Q: The target is a DUF664 domain-containing protein from Halobacillus, with this sequence: MALIFYEVESEKAFTSKIGELVWMMNHVRSVTVEEVRYLTVEALDQREDGGNSIGALLLHTAAIEYVHQVISFEHRDLNEKEAEQWGAALTLGEDAAEAIHSRPASFYIKQLEDVRSGTLERLKEKGDEWLFEQRTWPNGLVHNPYYLWFHVMEDEINHRGQIRALVRKSKSMN

The starting minibinder is: SLEELENFLKEFEKQLKLFKKFLRAKRKGGSDEEVAEAFKEFLKDSNGSFFALFLVFYDDIQAIYERLKRQQQQ

Computed backbone of the complex, before any changes:
Amino acid sequence: MALIFYEVESEKAFTSKIGELVWMMNHVRSVTVEEVRYLTVEALDQREDGGNSIGALLLHTAAIEYVHQVISFEHRDLNEKEAEQWGAALTLGEDAAEAIHSRPASFYIKQLEDVRSGTLERLKEKGDEWLFEQRTWPNGLVHNPYYLWFHVMEDEINHRGQIRALVRKSKSMN
Amino acid sequence: SLEELENFLKEFEKQLKLFKKFLRAKRKGGSDEEVAEAFKEFLKDSNGSFFALFLVFYDDIQAIYERLKRQQQQ
């Protein structure tokens, strides 16, 4: 049984706005984990033609968060080793299908937890002003770390909808 | 413009193909040298920005392009 709380508050180890962001990220994650924690390996591997499995989407969620650590905290793209580790999950599709399968829910949940731990360690070192540091993508568009970490949540919420659709189809096939 | 968006998407697709070549080199049993060379080829062509642009903009740009293309066909 998971406890879900509906009052946003600033997590105590962080500054005010970062702590609220962390609360929301953790809330979104708790809902994701509850959707998948009891799924079988077969359900996690199931995919429609041209689609992605639940397992691939879960690892994609971890990979997206990891890349945002590298971009927002270290101001760089992935190096070769990082790209080798996370690349299939990032690209999805047939490369993900070939690389990501035959794992229990606990595997994906641990990947999500391990990446999240790194995120939280780095956010504890920042103050709220860091969220508003102006950055520019190579295409000239301006953004900041606040947008980047909102986007991590946005991506997870979007894929959680895809996961829910796959769960429903798995049940209807049984 | 539609042409500018199309060119942007073509460049991302080119970068994606190079990145997939890198991913597959190790999986096919490529030597460490072959894998590293594929990654260097990808980096040379990517301007060090593939993951930032791919992760944030590719889906948004694709959606905008498809919407504008449908409007042009009407």
């Amino acid at each position: 049984m998971a406890l879900i709380f509906y009052e946003v508050e600033s997590e105590k180890a962080f500054t005010s706005k970062i702590g609220e962001l962390v609360w929301m990220m953790n809330h979104v994650r708790s809902v994701t984990v509850e959707e998948v924690r009891y799924l079988t390996v077969e359900a996690l591997d199931q995919r429609e033609d041209g689609g992605n499995s639940i397992g691939a989407l879960l690892l994609h969620t971890a990979a997206i968060e990891y890349v945002h650590q590298v971009i927002s905290f270290e101001h760089r793209d992935l190096n070769e080793k990082e790209a080798e580790q996370w690349g299939a999950a990032l690209t999805l599709g047939e490369d993900a299908a070939e690389a990501i399968h035959s794992r229990p829910a606990s595997f994906y949940i641990k990947q999500l937890e391990d990446v999240r731990s790194g995120t939280l360690e780095r956010l504890k070192e920042k103050g709220d002003e860091w969220l508003f540091e102006q950055r520019t993508w190579p295409n000239g568009l301006v953004h900041n770390p606040y947008y980047l970490w909102f986007h991590v949540m946005e991506d997870e919420i979007n894929h959680r909808g895809q996961i829910r659709a796959l769960v429903r189809k798995s049940k209807s096939m049984n | 413009s539609l042409e500018e968006l199309e060119n942007f998407l073509k460049e991302f697709e080119k970068q994606l193909k190079l990145f997939k070549k890198f991913l597959r080199a190790k999986r096919k049993g490529g030597s460490d040298e072959e894998v590293a060379e594929a990654f260097k080829e990808f980096l040379k062509d990517s301007n060090g920005s593939f993951f930032a642009l791919f992760l944030v903009f590719y889906d948004d740009i694709q959606a905008i392009y498809e919407r504008l293309k449908r409007q042009q066909q009407q």

A: All structures and binding changes discussed here are computed predictions, with no measurement to confirm them.

Q: What does the binder swap Phe8Ile do?

A: It gives a predicted gain. In the binder's first helix, Phe8 only grazes target Asn139, and Ile8 has no steady target contact, so the contacts don't explain the benefit. This design becomes the template, the best so far, on which further swaps are made.

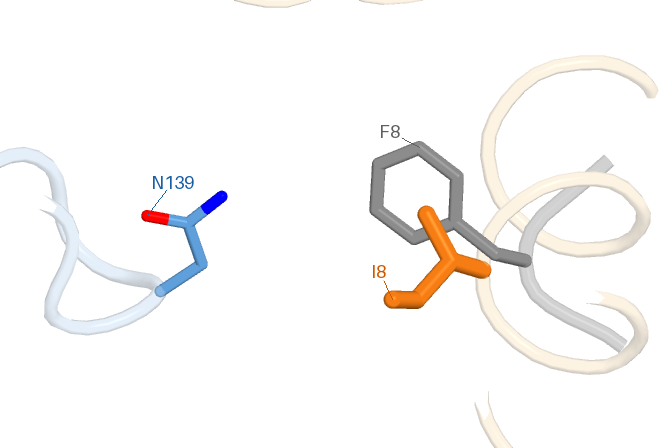
Phe8Ile is shown near target Asn139, with the old side chain gray, the new one orange and the target's residues blue. Only one of the repeated predictions is pictured each time, with dashes for its possible hydrogen bonds; a bond that most other predictions lack is treated as absent in the text.

Q: What about Phe39Met with Leu53Ile?

A: That design is expected to be a much weaker binder. Phe39, in the second helix, rests against target Asn79, Glu80 and Ala83, while methionine keeps only Glu80. In the third helix, position 53 trades target Trp137 for Asn139. Binder Phe22 also loses target Glu80 and Ala83. Thinner packing may be responsible, though neither swap is isolated.

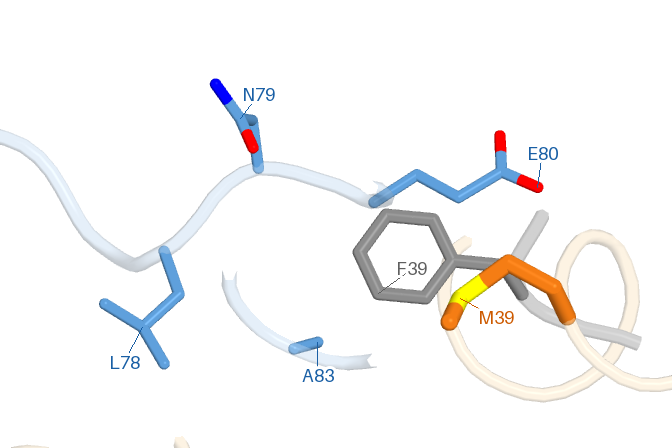
Phe39Met is shown with target Leu78, Asn79, Glu80 and Ala83.

Q: How does Phe50Leu fare?

A: It comes out behind in the prediction. In the loop before the third helix, Phe50 makes a backbone hydrogen bond to target Asp77; leucine instead lies against Arg76 and Asp77. Some contacts appear elsewhere, but binder Phe51 loses target Leu78 and Leu90, suggesting a cost to neighboring hydrophobic packing.

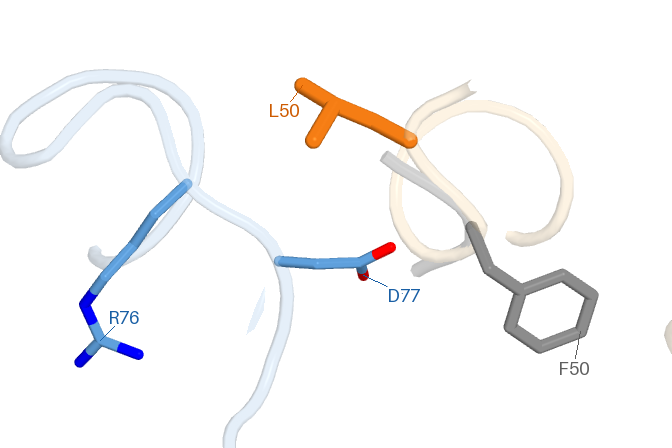
Phe50Leu appears beside target Arg76 and Asp77, with the old binder laid onto the new pose.

Q: And Leu16Val together with Phe51Leu?

A: The pair brings a large predicted loss. In the first helix, the shorter valine gives up Leu16's contact with target Thr91. In the third, Phe51 touches target Asp77, Leu78 and Leu90 and makes a backbone hydrogen bond to Asp77, whereas leucine retains only Leu78. Both smaller side chains may leave space unfilled.

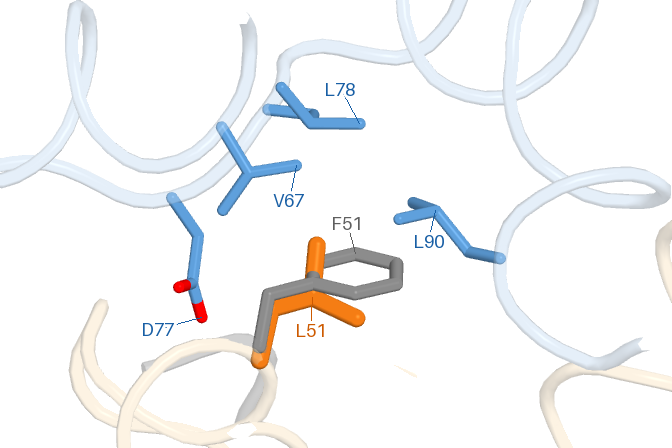
Phe51Leu is shown among target Val67, Asp77, Leu78 and Leu90.

Q: What happens with Lys26Tyr and Phe57Tyr?

A: They are computed to be strongly unfavorable. In the template, first-helix Lys26 meets target Glu84, and third-helix Phe57 sits on target Trp137 and Leu141. The new design cannot be placed reliably on the target, so its contacts offer no explanation.

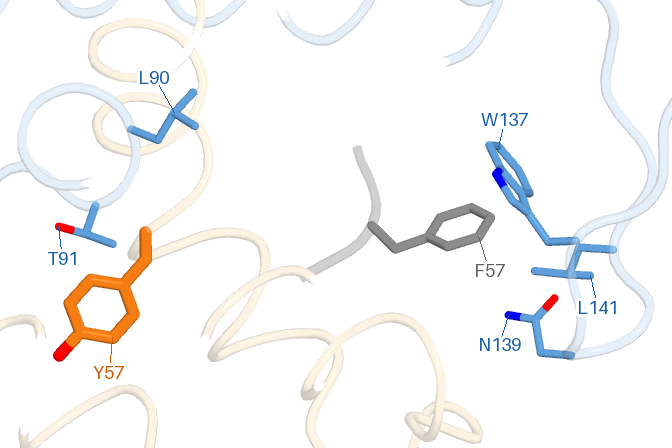
Phe57Tyr is laid onto the earlier design's pose, near target Trp137, Asn139 and Leu141.

Q: What does Phe19His do?

A: It falls far behind in the prediction. Phe19, in the first helix, covers target Ala83, Gly87 and Thr91. No dependable pose emerges with histidine, but these small residues plausibly form a shallow surface that suits a broad nonpolar ring better than a polar one.

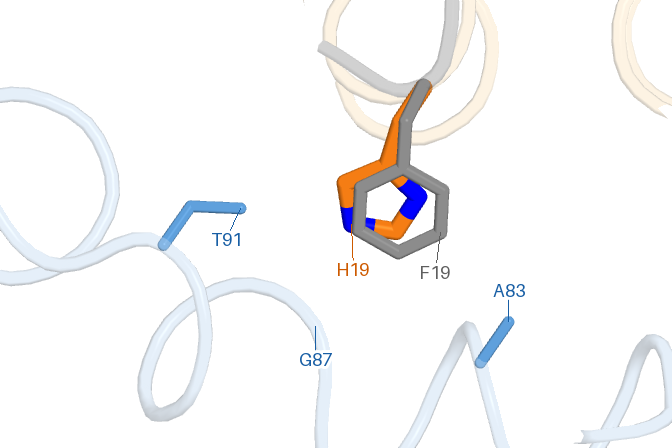
Phe19His is shown with target Ala83, Gly87 and Thr91.

Q: And Phe22Lys, one helical turn along?

A: A much weaker binder is expected. Phe22 lies across target Glu80, Ala83 and Glu84, and the lysine design has no trustworthy pose. The ring probably packs against the carbon portions of those glutamates, a role that a flexible chain may fill poorly despite its complementary charge.

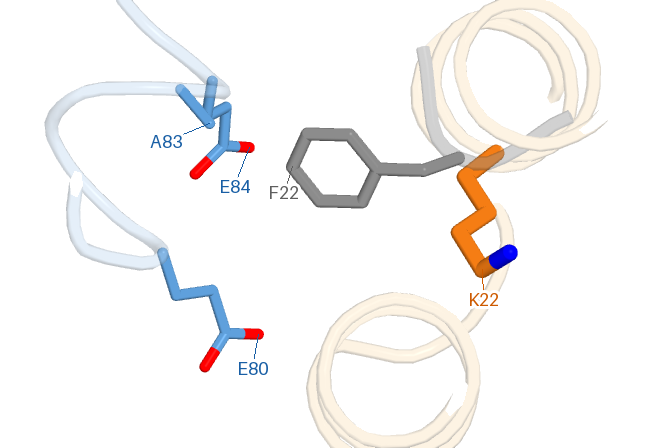
Phe22Lys is shown with target Glu80, Ala83 and Glu84.

Q: How about Lys20Glu plus Lys26Arg?

A: The result is a predicted loss. In the first helix, Arg26 turns a packing contact with target Glu84 into a salt bridge. However, where Lys20 brushes target Thr91 and Asp95, Glu20 puts a negative charge close to Asp95. That repulsion may outweigh the new bridge.

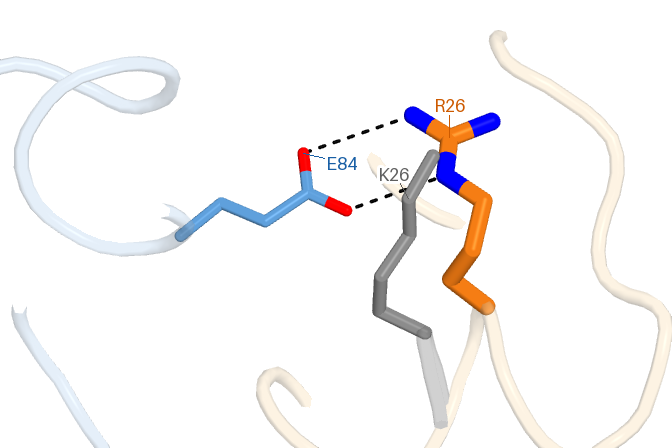
Lys26Arg appears beside target Glu84.

Q: What comes of Leu16Arg with Phe50Trp?

A: This design is computed to be highly unfavorable. Arg16 only skims target Thr91, where leucine packs against it. Trp50 loses the backbone hydrogen bond to target Asp77 and hardly reaches that residue. Both bulkier side chains seem to fit poorly, but their effects cannot be separated.

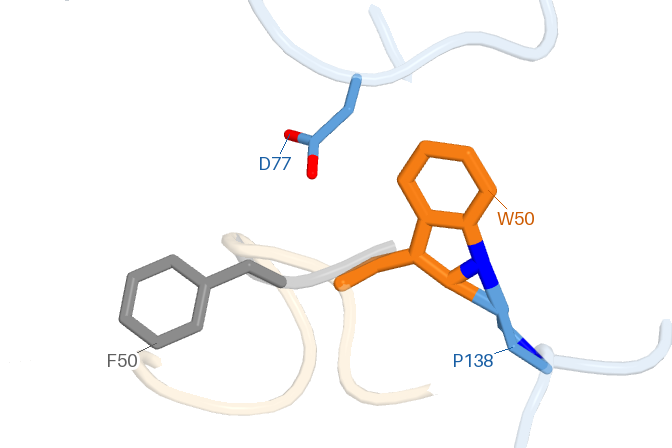
Phe50Trp is shown with target Asp77 and Pro138.

Q: What about Phe51Tyr alone?

A: It is expected to be a weaker binder. Tyrosine keeps the packing against target Asp77, Leu78 and Leu90 and adds Val67, but the backbone hydrogen bond to Asp77 disappears. Fitting a hydroxyl into this largely nonpolar spot may shift the backbone.

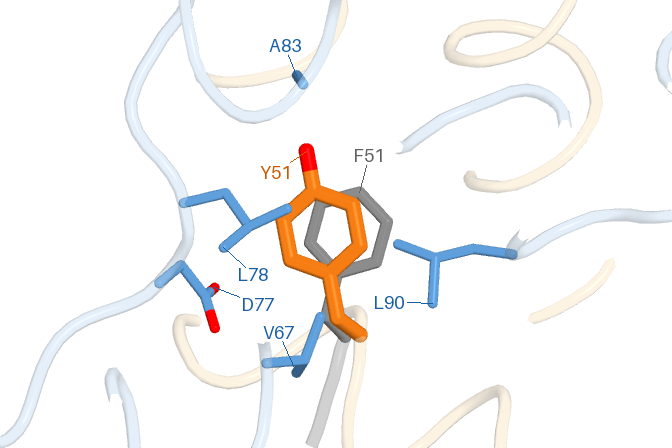
Phe51Tyr is shown among target Val67, Asp77, Leu78, Ala83 and Leu90.

Q: And the same swap next door, Phe50Tyr?

A: That comes out behind in the prediction. Tyr50 hydrogen-bonds to the backbone of target His75 and leans on Arg76 and Asp77, replacing the backbone bond to Asp77. As with Phe50Leu, binder Phe51 loses target Leu78 and Leu90; binder Leu55 also loses target Ile64. The new bond apparently fails to repay that packing.

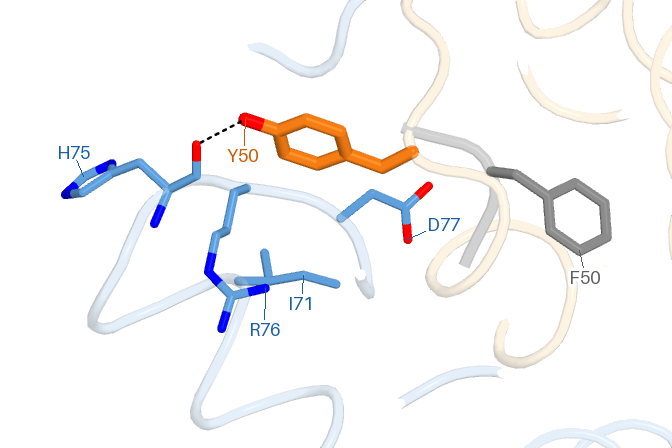
Phe50Tyr is shown with target Ile71, His75, Arg76 and Asp77.

Q: How do Phe39Trp and Lys44Glu fare together?

A: They come out ahead in the prediction. Trp39 touches the same target residues as phenylalanine, Asn79, Glu80 and Ala83, perhaps covering them more fully. Position 44, also in the second helix, has no steady target contact before or after. Binder Phe50 gains target Ile71, His75 and Arg76 while losing its backbone bond to Asp77, and its neighbors shed some packing. Neither swap can be credited alone, and both join Ile8 in the new template.

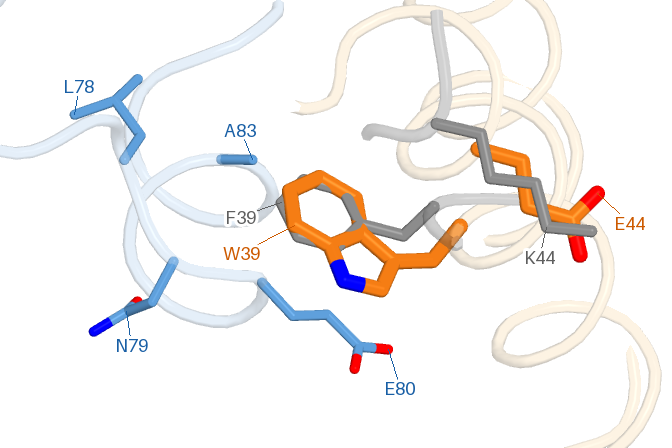
The Phe39Trp and Lys44Glu design is shown with target Leu78, Asn79, Glu80 and Ala83.

Q: What does Lys20Arg do?

A: Predicted binding is essentially unchanged. Lys20 now rests on target Thr91, while arginine hydrogen-bonds to the backbone of Thr91 and Leu92 and forms a salt bridge with Asp95. Binder Val56, though, loses its packing against target His151. The added polar contacts bring no evident net benefit, and the template keeps lysine.

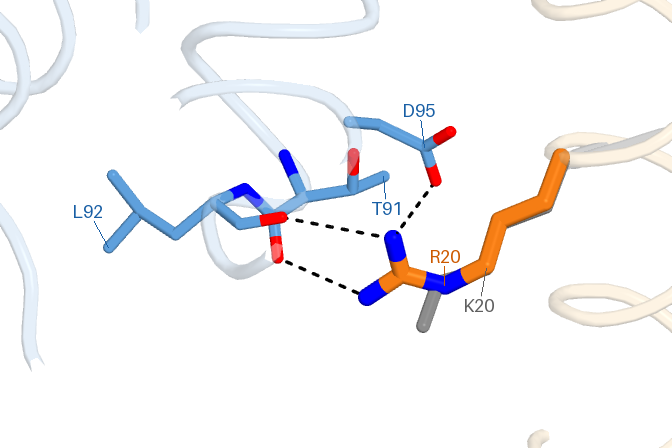
Lys20Arg is shown with target Thr91, Leu92 and Asp95.

Q: And Lys40Asn with Phe50Asn?

A: The design comes out about level in the prediction. Position 40, in the second helix, makes no lasting target contact either way. Phe50 touches target Ile71, His75, Arg76, Asp77 and Pro138, while asparagine keeps only Asp77. New contacts from binder Ile8 to target Asn139 and binder Leu55 to target Leu90 may compensate. The template stays.

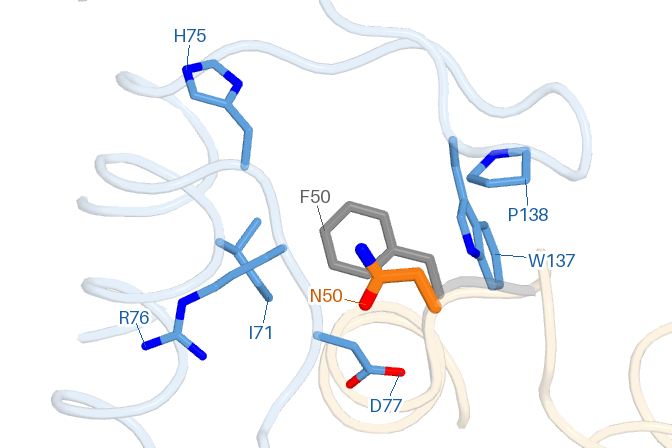
Phe50Asn is shown with target Ile71, His75, Arg76, Asp77 and Pro138.

Q: What happens with Phe57Leu?

A: It is computed to be unfavorable. In this template, Phe57 nestles among target Trp137, His143 and Tyr147; leucine reaches Trp137 and Leu141. The binder's loop also rearranges its contacts, with Phe50 losing target Ile71, His75 and Arg76 but regaining its backbone bond to Asp77. The target's cluster of rings probably suits phenylalanine better than a smaller, branched chain.

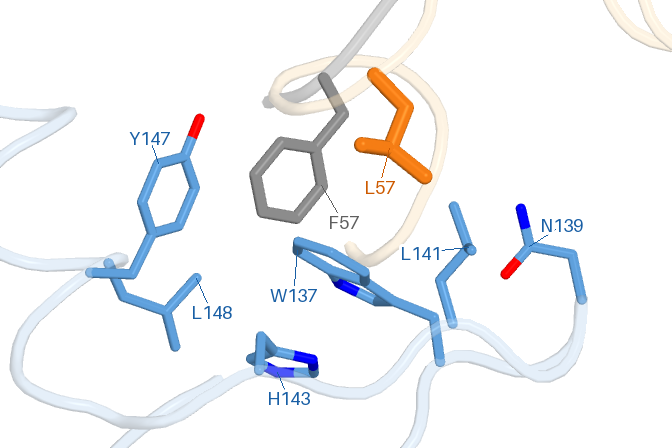
Phe57Leu is shown with target Trp137, Leu141, His143 and Tyr147.

Q: How about Arg27Lys with Phe57Tyr?

A: The predicted loss is large. Arg27, in the first helix, forms salt bridges with target Asp95 and Glu98, whereas lysine hydrogen-bonds to their backbone. Tyr57 keeps target Trp137 and Tyr147, leaves His143, reaches Leu148 and His151, and hydrogen-bonds to His68. Meanwhile, binder Ala52 and Leu53 lose packing contacts, and Val56 loses its backbone bond to target His151. The missing bridges, a displaced third helix or both could be responsible.

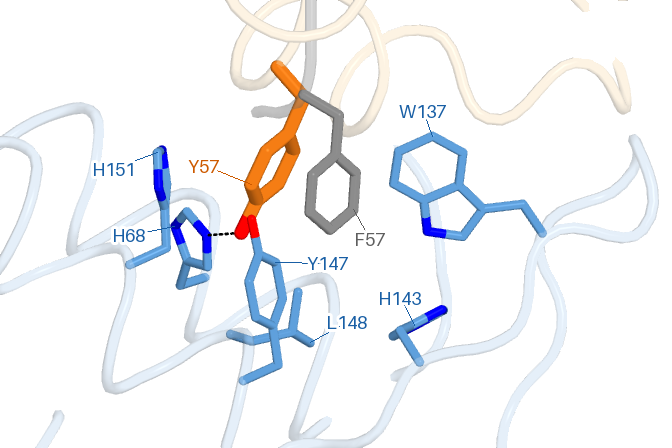
Phe57Tyr is shown with target His68, Trp137, His143, Tyr147, Leu148 and His151.

Q: Which design is best overall?

A: The template carrying Phe8Ile, Phe39Trp and Lys44Glu, which is expected to be a much stronger binder than the starting design. Its sequence is: SLEELENILKEFEKQLKLFKKFLRAKRKGGSDEEVAEAWKEFLEDSNGSFFALFLVFYDDIQAIYERLKRQQQQ

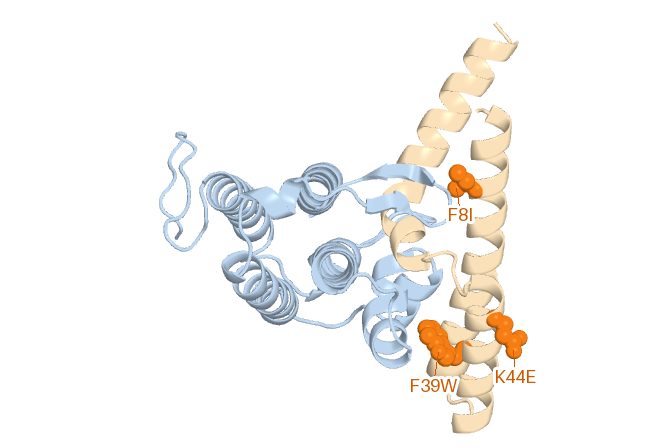
The whole final complex shows the target in pale blue and the binder in pale orange, with Phe8Ile, Phe39Trp and Lys44Glu as orange spheres.

Q: What does this target want from a binder?

A: The predictions favor aromatic packing along the target's Asn79 to Thr91 stretch: phenylalanine at binder positions 19 and 22, and tryptophan at 39, at least alongside Glu44. They also favor binder Phe51, whose backbone bonds to target Asp77, and binder Phe57, against target Trp137, His143 and Tyr147. Binder Arg24 and Arg27 supply positive charge to the target's acidic Asp95 and Glu98 patch. Binder Ile8 is favored for unclear reasons.

On the binder, the predictions argue against His19, Lys22, and leucine or tyrosine at 50, although asparagine there is tolerated alongside Asn40 in the later template. They also disfavor Tyr51 and Leu57 and, on the evidence of paired swaps only, Met39, Trp50, Leu51, Tyr57 and a negative charge facing target Asp95.